# Side-chain changes in a minibinder against CutA

Target, the divalent-cation tolerance protein CutA from Pseudomonadota: MKLIVYCTCPDKAIAETIAQMLIERRLAACVNILPQMQSIYRWQGQIEHDDEFLLLIKSDVAHFESLQKAILAQHPYDLPEIIGVPVAAGHPEYLKWITNELTKS

Starting binder, 88 residues: GEEEIRKYVSEDDRELLILSAKALIEAFAENPELAKKAENIEERYKNAKTFEEIKEASKEHLELLRKSKRRKRATEKPERLLKKLINQ

Predicted complex (target, then binder):
């Protein structure tokens, strides 16, 4: 099952490094790095307003545990956002391309 | 060498240190002198041959991290690692 995995990063350099690493290790077929966005959330009792970068990571369920471990090792947050959303429908050849990139040696 | 360093610093932790230093280069984009210090720290982690070299870079890294105006959530984990290494 294909996943779009969401992950937020505090800096562009961190987002770029994590994205590059996921591609190199074939834990993702593609990573979009979205422009800077504002995040609003409660953290340790305070409402925070932060500028962050969003990664949209094209992967699958089979690679999610390894993908999560790889991100956790490099991510500066103790509790980073790493959540997978199932792809309900997609262009068949694009979905096949994702599978191929994740399984090439 | 690398084996001595691994007694105190895992490969994952070393990568976190390197990435944290790299983020400071960006954080100090408008302060070339501090950005250059962050670049130096990044290179020292990459090229270290002894744990003492990692420890000395970590001392400077912590000072620089505290000068940055990065928010607490982005610095707590790297700072905890830095403090651990300095106290070895």
């Amino acid at each position: 099952m294909k996943l779009i995995v969401y992950c937020t990063c505090p800096d562009k350099a961190i987002a770029e490094t994590i994205a590059q690493m996921l591609i190199e290790r074939r834990l993702a077929a593609c990573v979009n790095i979205l422009p800077q966005m504002q995040s609003i959330y409660r953290w340790q009792g305070q409402i925070e307003h932060d500028d962050e970068f969003l990664l949209l990571i094209k992967s699958d369920v089979a690679h999610f545990e390894s993908l999560q471990k790889a991100i956790l090792a490099q991510h500066p947050y103790d509790l980073p956002e790493i959540i997978g959303v199932p792809v309900a429908a997609g262009h068949p050849e694009y979905l096949k391309w994702i599978t191929n990139e994740l399984t090439k040696s | 060498g690398e084996e001595e360093i691994r007694k105190y610093v895992s490969e994952d932790d070393r990568e976190l240190l390197i990435l944290s230093a790299k983020a400071l280069i960006e954080a100090f984009a408008e302060n070339p002198e501090l950005a250059k210090k962050a670049e130096n720290i990044e290179e020292r982690y990459k090229n270290a041959k002894t744990f003492e070299e990692i420890k000395e870079a970590s001392k400077e890294h912590l000072e620089l991290l505290r000068k940055s105006k990065r928010r607490k959530r982005a610095t707590e984990k790297p700072e905890r690692l830095l403090k651990k290494l300095i106290n070895q």

The site on the target includes a helix bearing Lys12, Ala13, Ile14 and Thr17, a helix ending in Leu72 to Gln74, and the following loop from His75 to Pro80. Nearby strands contribute Tyr41, Trp43 and Asp50. The binder meets this surface with helix 2, helix 5 and the loop before helix 5.

All structures and binding effects described here are computed, and none is measured in a laboratory. Each trial modifies the reference, meaning the best design so far, and is compared with it. Changes always refer to binder residues.

## Trial 1: Leu16Phe + Lys72Arg

Leu16Phe + Lys72Arg improves predicted binding. In helix 2, Leu16 only grazes target Ala73 to Pro76, whereas the larger phenylalanine ring rests against target Gln74 and Pro76. In helix 5, Lys72 has no lasting contact and Arg72 just reaches target Gln44. Binder Glu26 gains contact with target Asp11, while binder Arg73 loses its hydrogen bond to target Tyr41 and binder Pro78 leaves target Pro76. The ring's fit is a plausible cause, although neither change is tested alone. Both enter the reference.

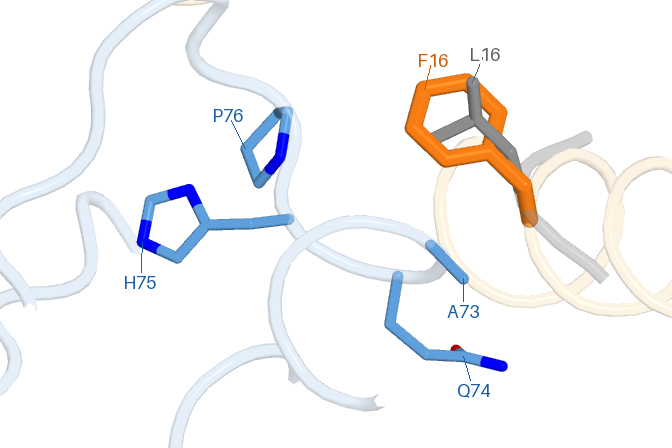
Leu16Phe beside target Ala73 to Pro76, with the old side chain gray, the new one orange and target residues blue. Each close-up shows one of several predicted models, with close polar atoms joined by dashes; only those that persist from model to model count as bonds in the text.

## Trial 2: Glu26Ser + Arg73Leu

Glu26Ser + Arg73Leu is strongly disfavored by the calculation, which finds no reliable bound arrangement. In the reference, Glu26 in helix 2 hydrogen-bonds to the backbone of target Lys12 and Ala13. Arg73 in helix 5 lies against target Tyr41, Trp43 and Tyr77 and bonds to the backbone of target Leu79. Serine is probably too short for the first role, and leucine's side chain cannot hydrogen-bond. The reference stays.

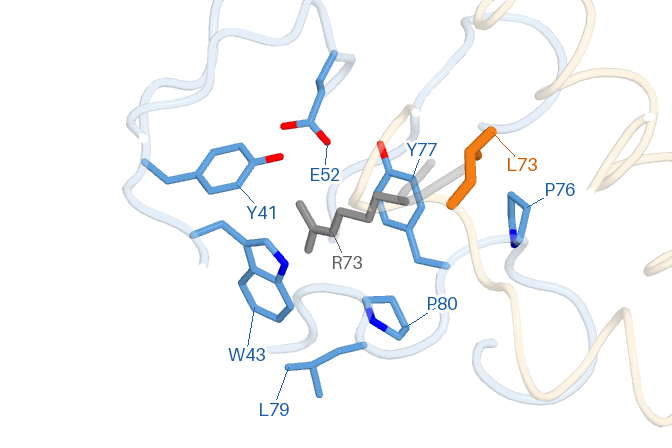
Arg73Leu near target Tyr41, Trp43, Tyr77 and Leu79.

## Trial 3: Arg71Glu + Arg73Gln

With Arg71Glu + Arg73Gln, predicted binding is much weaker and the binder cannot be placed with confidence. Arg71, in the loop, forms a salt bridge with target Asp50 and a backbone hydrogen bond with target Asp51, so glutamate may be repelled here. Gln73 lacks the reach and positive charge that suit arginine to aromatic neighbors. Neither change is kept.

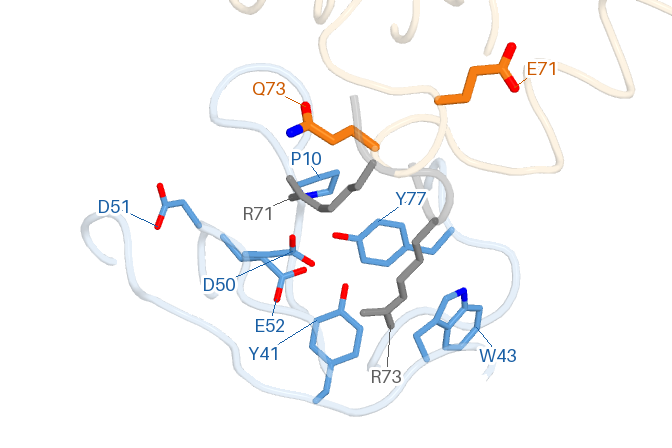
Arg71Glu + Arg73Gln laid onto the reference pose, near target Tyr41, Trp43, Asp50 and Tyr77.

## Trial 4: Arg73Leu + Glu76Gln

Arg73Leu + Glu76Gln ranks far lower. Leu73 still meets target Tyr41, Trp43 and Tyr77 but loses the bond to target Leu79, suggesting that nonpolar contact alone is insufficient. Gln76 in helix 5 removes a negative charge near target Asp78, yet gives up glutamate's hydrogen bond to target Gln44. Binder Arg71 also loses its bond to target Asp51. The pair is discarded.

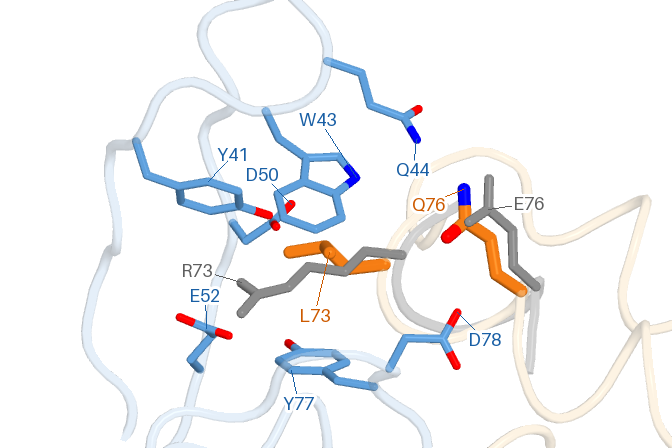
Arg73Leu + Glu76Gln with target Tyr41, Trp43, Gln44, Tyr77 and Asp78.

## Trial 5: Phe16Thr + Glu76Met

Predicted affinity decreases sharply with Phe16Thr + Glu76Met. Thr16 gains a hydrogen bond to the backbone of target Ala73 but gives up the ring's contact with target Gln74 and Pro76, possibly a poor exchange. Met76 loses the bond to target Gln44 and only brushes target Asp78. Binder Arg71 again releases target Asp51. The reference is retained.

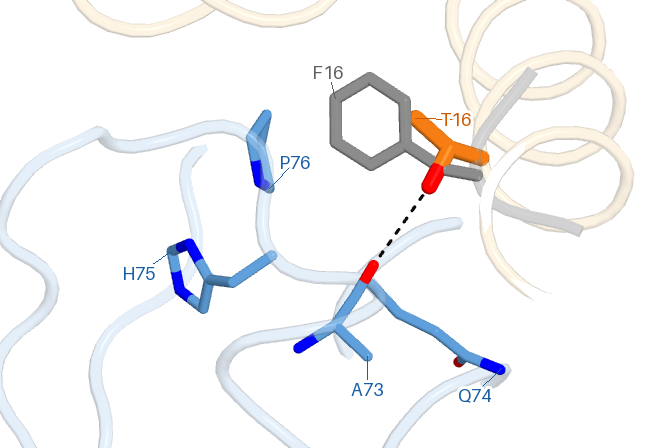
Phe16Thr beside target Ala73, Gln74, His75 and Pro76.

## Trial 6: Lys22Ser + Glu26Lys

Lys22Ser + Glu26Lys greatly reduces predicted binding, leaving no dependable model of the complex. Lys22 in helix 2 has only slight contact with target Ala13 and Thr17 to lose. Lys26 might seem a good partner for target Asp11, but the adjacent target Lys12 and Ala13 begin a helix, where exposed backbone NH groups generally prefer an acceptor such as glutamate. Both changes are dropped.

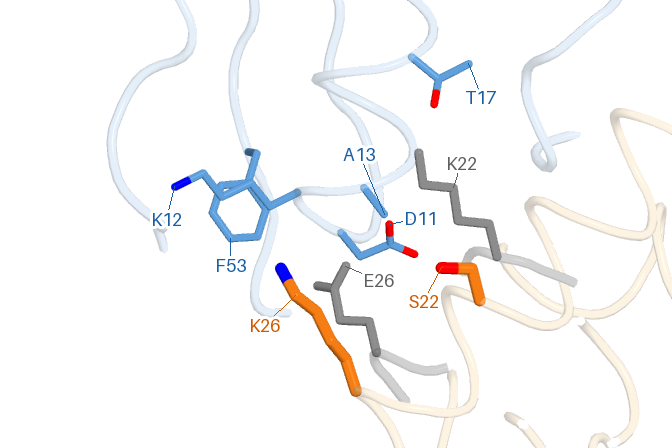
Lys22Ser + Glu26Lys near target Asp11, Lys12, Ala13 and Thr17.

## Trial 7: Glu42Arg + Arg71Lys

Glu42Arg + Arg71Lys is favored by the calculation. Position 42, in helix 3, has no lasting target contact before or after. Lys71 stays against target Asp50 but loses arginine's salt bridge and its bond to target Asp51, and binder Glu26 loses its close contact with target Asp11. These contacts do not explain the gain. The variant becomes the reference.

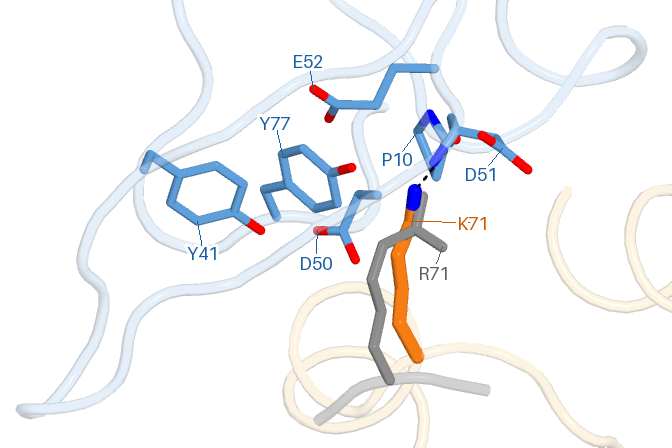
Arg71Lys near target Asp50, Asp51 and Glu52.

## Trial 8: Leu19Ile + Glu26Asn

For Leu19Ile + Glu26Asn, predicted binding is much weaker. In helix 2, Leu19 covers target Ile14 and Thr17, while Ile19 trades Ile14 for target Gln74. Asn26 touches target Ala13 without making glutamate's backbone bonds, perhaps because it is shorter and uncharged. Binder Lys22 also loses contact with target Ala13. Neither change is adopted.

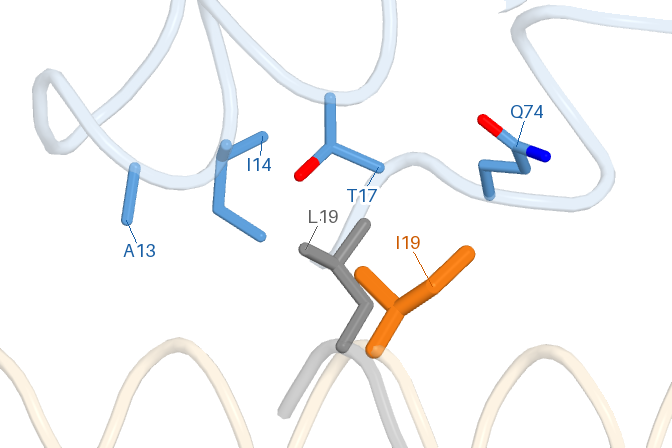
Leu19Ile with target Ala13, Ile14, Thr17 and Gln74.

## Trial 9: Lys22Tyr + Arg72His

Lys22Tyr + Arg72His ranks lower. Tyr22 sits against target Ala13 as lysine does, and position 72 swaps a marginal contact with target Gln44 for one with target Trp43. Binder Arg73 even gains a salt bridge to target Glu52, so the contacts give no clear reason for the decline. The reference stands.

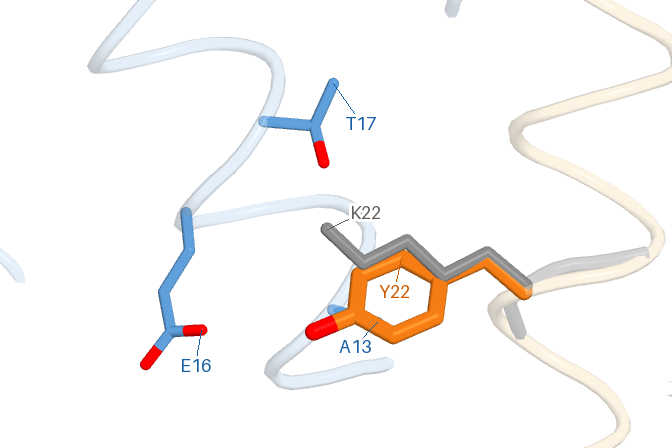
Lys22Tyr beside target Ala13, Glu16 and Thr17.

## Trial 10: Glu15Ser + Arg80Asn

Predicted binding is reduced by Glu15Ser + Arg80Asn. Glu15 in helix 2 forms a salt bridge with target Arg25, and Arg80 in helix 5 forms one with target Asp78. Ser15 only skims target Gln74, and Asn80 makes no persistent contact. The lost charge pairing probably accounts for the result, and the changes are not kept.

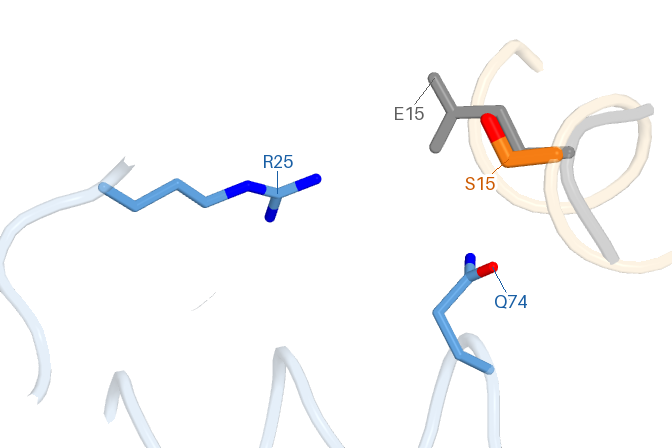
Glu15Ser with target Arg25 and Gln74.

## Trial 11: Phe16Tyr + Lys77Asn

Phe16Tyr + Lys77Asn is heavily disfavored, and the calculation yields no trustworthy placement. Tyr16 adds a hydroxyl to the ring facing target Gln74 and Pro76. Lys77, in helix 5, lies along target Pro76 and hydrogen-bonds to the backbone of target Leu72 and His75. Carbonyls at a helix end suit a long, positive donor, which asparagine probably cannot replace. The reference stays.

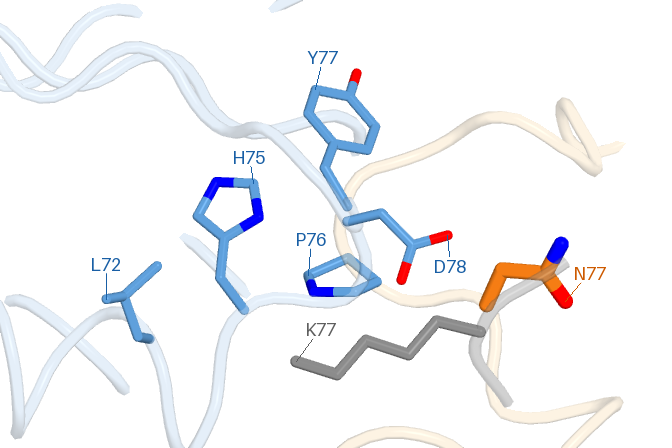
Lys77Asn laid onto the reference pose, near target Leu72, His75 and Pro76.

## Trial 12: Asp12Glu + Glu26Arg

With Asp12Glu + Glu26Arg, predicted affinity decreases greatly. In helix 2, Glu12 makes less contact with target Ala73 than aspartate does. Arg26 still meets target Lys12 but loses the backbone bonds, consistent with a need for an acceptor. Binder Leu19 gains contact with target Gln74, and binder Lys22 leaves target Ala13. The pair is set aside.

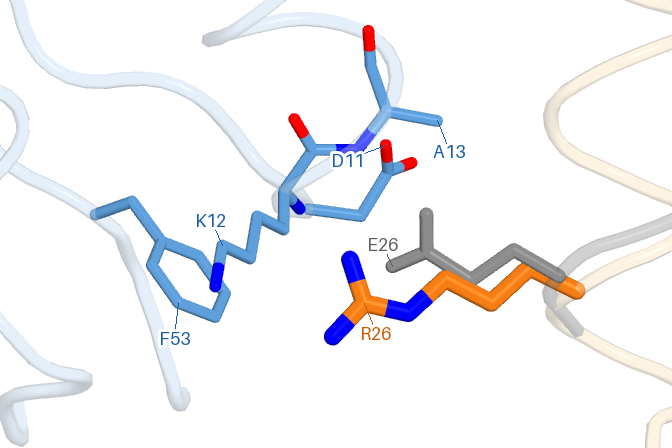
Glu26Arg near target Asp11, Lys12 and Ala13.

## Trial 13: Phe16Tyr + Glu26Ala

Phe16Tyr + Glu26Ala ranks far below the reference. Tyr16 preserves contact with target Gln74 and Pro76, whereas Ala26 no longer engages the target, making it the likelier cause. Binder Asp12 and Lys22 also lose their contacts, while binder Leu19 reaches target Gln74. Neither change carries forward.

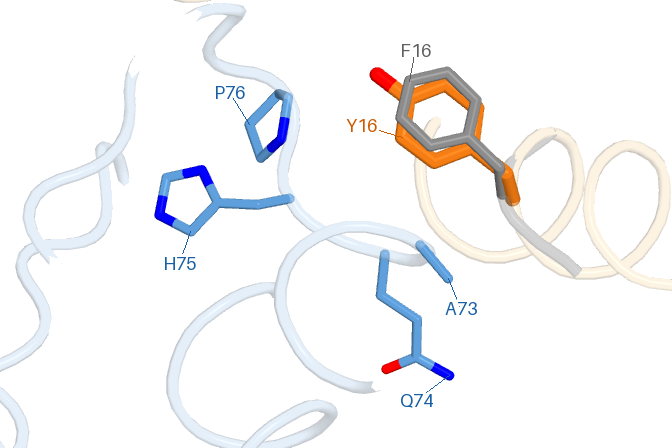
Phe16Tyr beside target Ala73, Gln74, His75 and Pro76.

## Trial 14: Glu26Asn + Ala74Ile

Glu26Asn + Ala74Ile makes predicted binding much weaker, with no convincing bound structure. Asparagine again replaces the glutamate that bonds to target Lys12 and Ala13. Ala74 in helix 5 fits against target Pro10, where a bulky, branched isoleucine may lack room. The reference is retained.

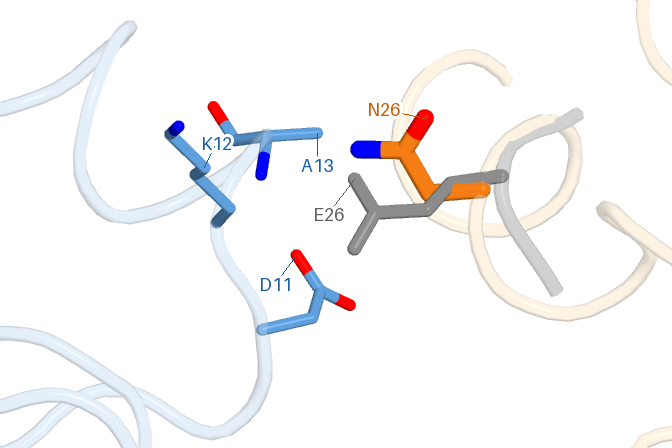
Glu26Asn near target Asp11, Lys12 and Ala13.

## Trial 15: Arg72Tyr + Lys77Leu

The calculation strongly disfavors Arg72Tyr + Lys77Leu and does not settle on a credible complex. Arg72 has only a glancing contact with target Gln44. The likelier problem is Leu77, which has no amine to bond with the backbone of target Leu72 and His75. Both changes are dropped.

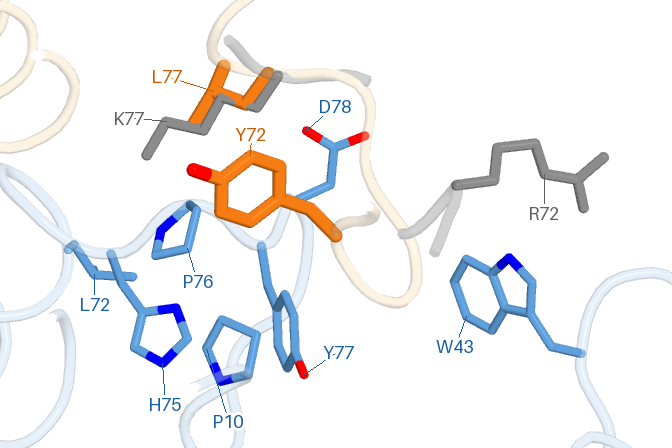
Arg72Tyr + Lys77Leu with target Trp43, Leu72, His75 and Pro76.

## Trial 16: Phe16Pro + Glu26Gly

Predicted binding is greatly reduced with Phe16Pro + Glu26Gly. Pro16 only grazes target Ala73 and Gln74, and Gly26 has no lasting contact. Both residues also tend to destabilize helices, so helix 2 itself may suffer. Binder Asp12 leaves target Ala73, while binder Pro78 regains target Pro76. The reference stands.

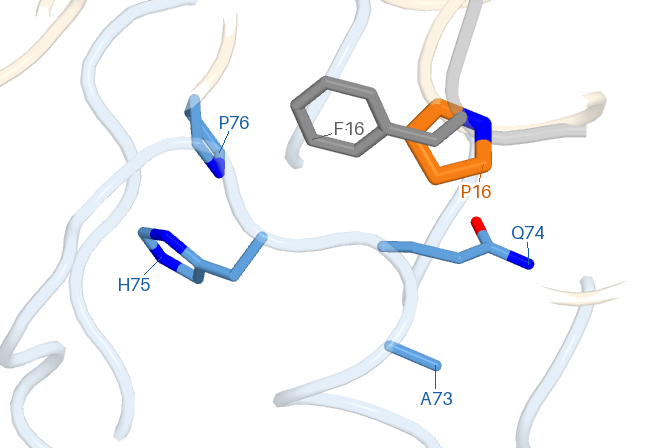
Phe16Pro beside target Ala73, Gln74, His75 and Pro76.

## Trial 17: Ala23Gln + Arg73His

Ala23Gln + Arg73His ranks much lower, and the binder's position is left uncertain. Ala23 in helix 2 sits against target Ile14, where glutamine may be too large and polar. His73 could meet the target's aromatic rings but is probably too short to bond with target Leu79. Neither change is kept.

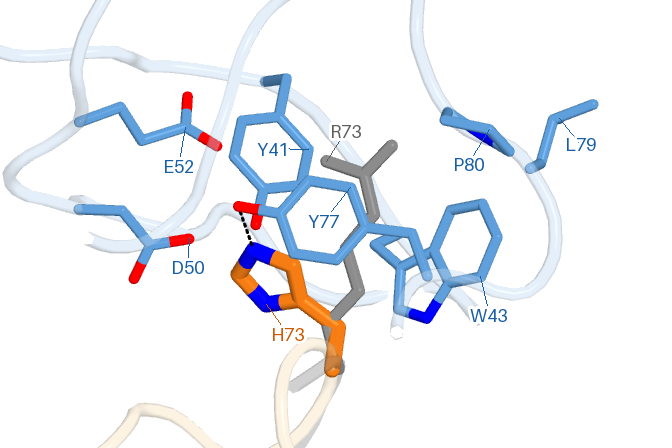
Arg73His near target Tyr41, Trp43, Tyr77 and Leu79.

## Trial 18: Glu76Lys + Lys77Val

Glu76Lys + Lys77Val sharply decreases predicted affinity. Lys76 turns a like-charge approach to target Asp78 into a salt bridge. Val77 touches target Pro76, Tyr77 and Asp78 but loses the backbone bonds to target Leu72 and His75. Binder Arg73 leaves target Trp43 and pairs with target Glu52, while binder Glu26 gains contact with target Ala13 and binder Lys71 bonds to the backbone of target His49. The added contacts apparently do not offset the losses, and the reference stays.

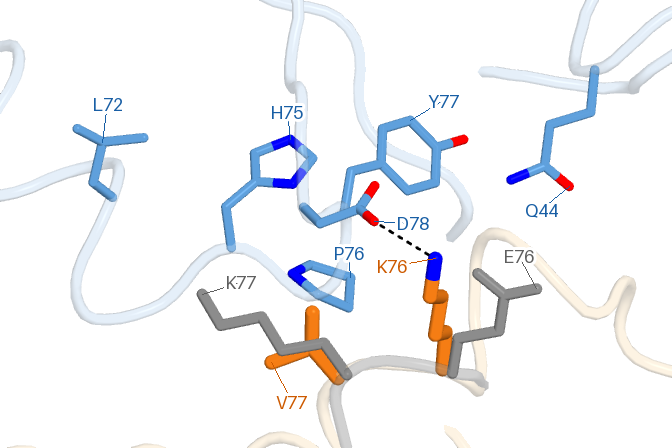
Glu76Lys + Lys77Val with target Leu72, His75, Pro76, Tyr77 and Asp78.

## Final design

The best design is that of trial 7, carrying Leu16Phe + Glu42Arg + Arg71Lys + Lys72Arg. Its predicted binding is much stronger than that of the starting binder, and its interface is modelled with confidence.

Final binder: GEEEIRKYVSEDDREFLILSAKALIEAFAENPELAKKAENIRERYKNAKTFEEIKEASKEHLELLRKSKRKRRATEKPERLLKKLINQ

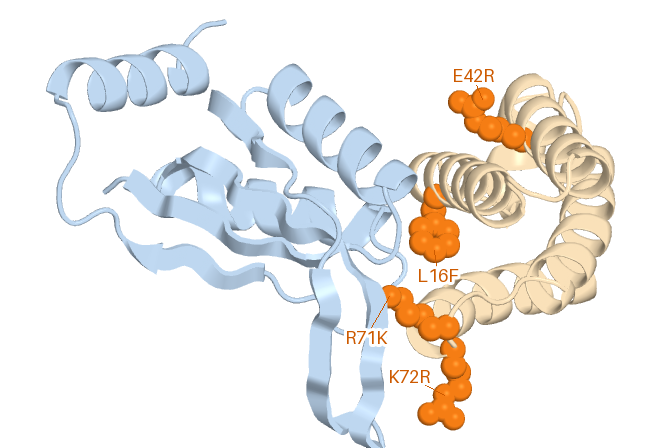
The final complex, with the target pale blue, the binder pale orange and side chains that differ from the start as orange spheres.

## What this target wants from a binder

Because every trial pairs two changes, individual roles are inferred. The predictions most consistently favor three long, charged binder side chains that hydrogen-bond to the target's backbone. Glu26 meets target Lys12 and Ala13, Lys77 meets target Leu72 and His75, and Arg73 reaches target Leu79 while lying against target Tyr41, Trp43 and Tyr77. Every variant that replaces one of them ranks far lower.

Around these, the predictions favor an aromatic ring at binder position 16 against target Gln74 and Pro76, leucine at 19 over target Ile14 and Thr17, and small residues at 23 and 74. Salt bridges from binder Glu15 to target Arg25 and from binder Arg80 to target Asp78 appear useful. Binder Arg70 pairs with target Asp11 but is untested, and lysine is accommodated at 71 without a salt bridge.

The predictions argue against shorter or nonpolar replacements at binder positions 26, 73 and 77, and against a positive charge at 26. Relieving a like-charge approach or adding contacts is not favored when it comes at the cost of these backbone hydrogen bonds.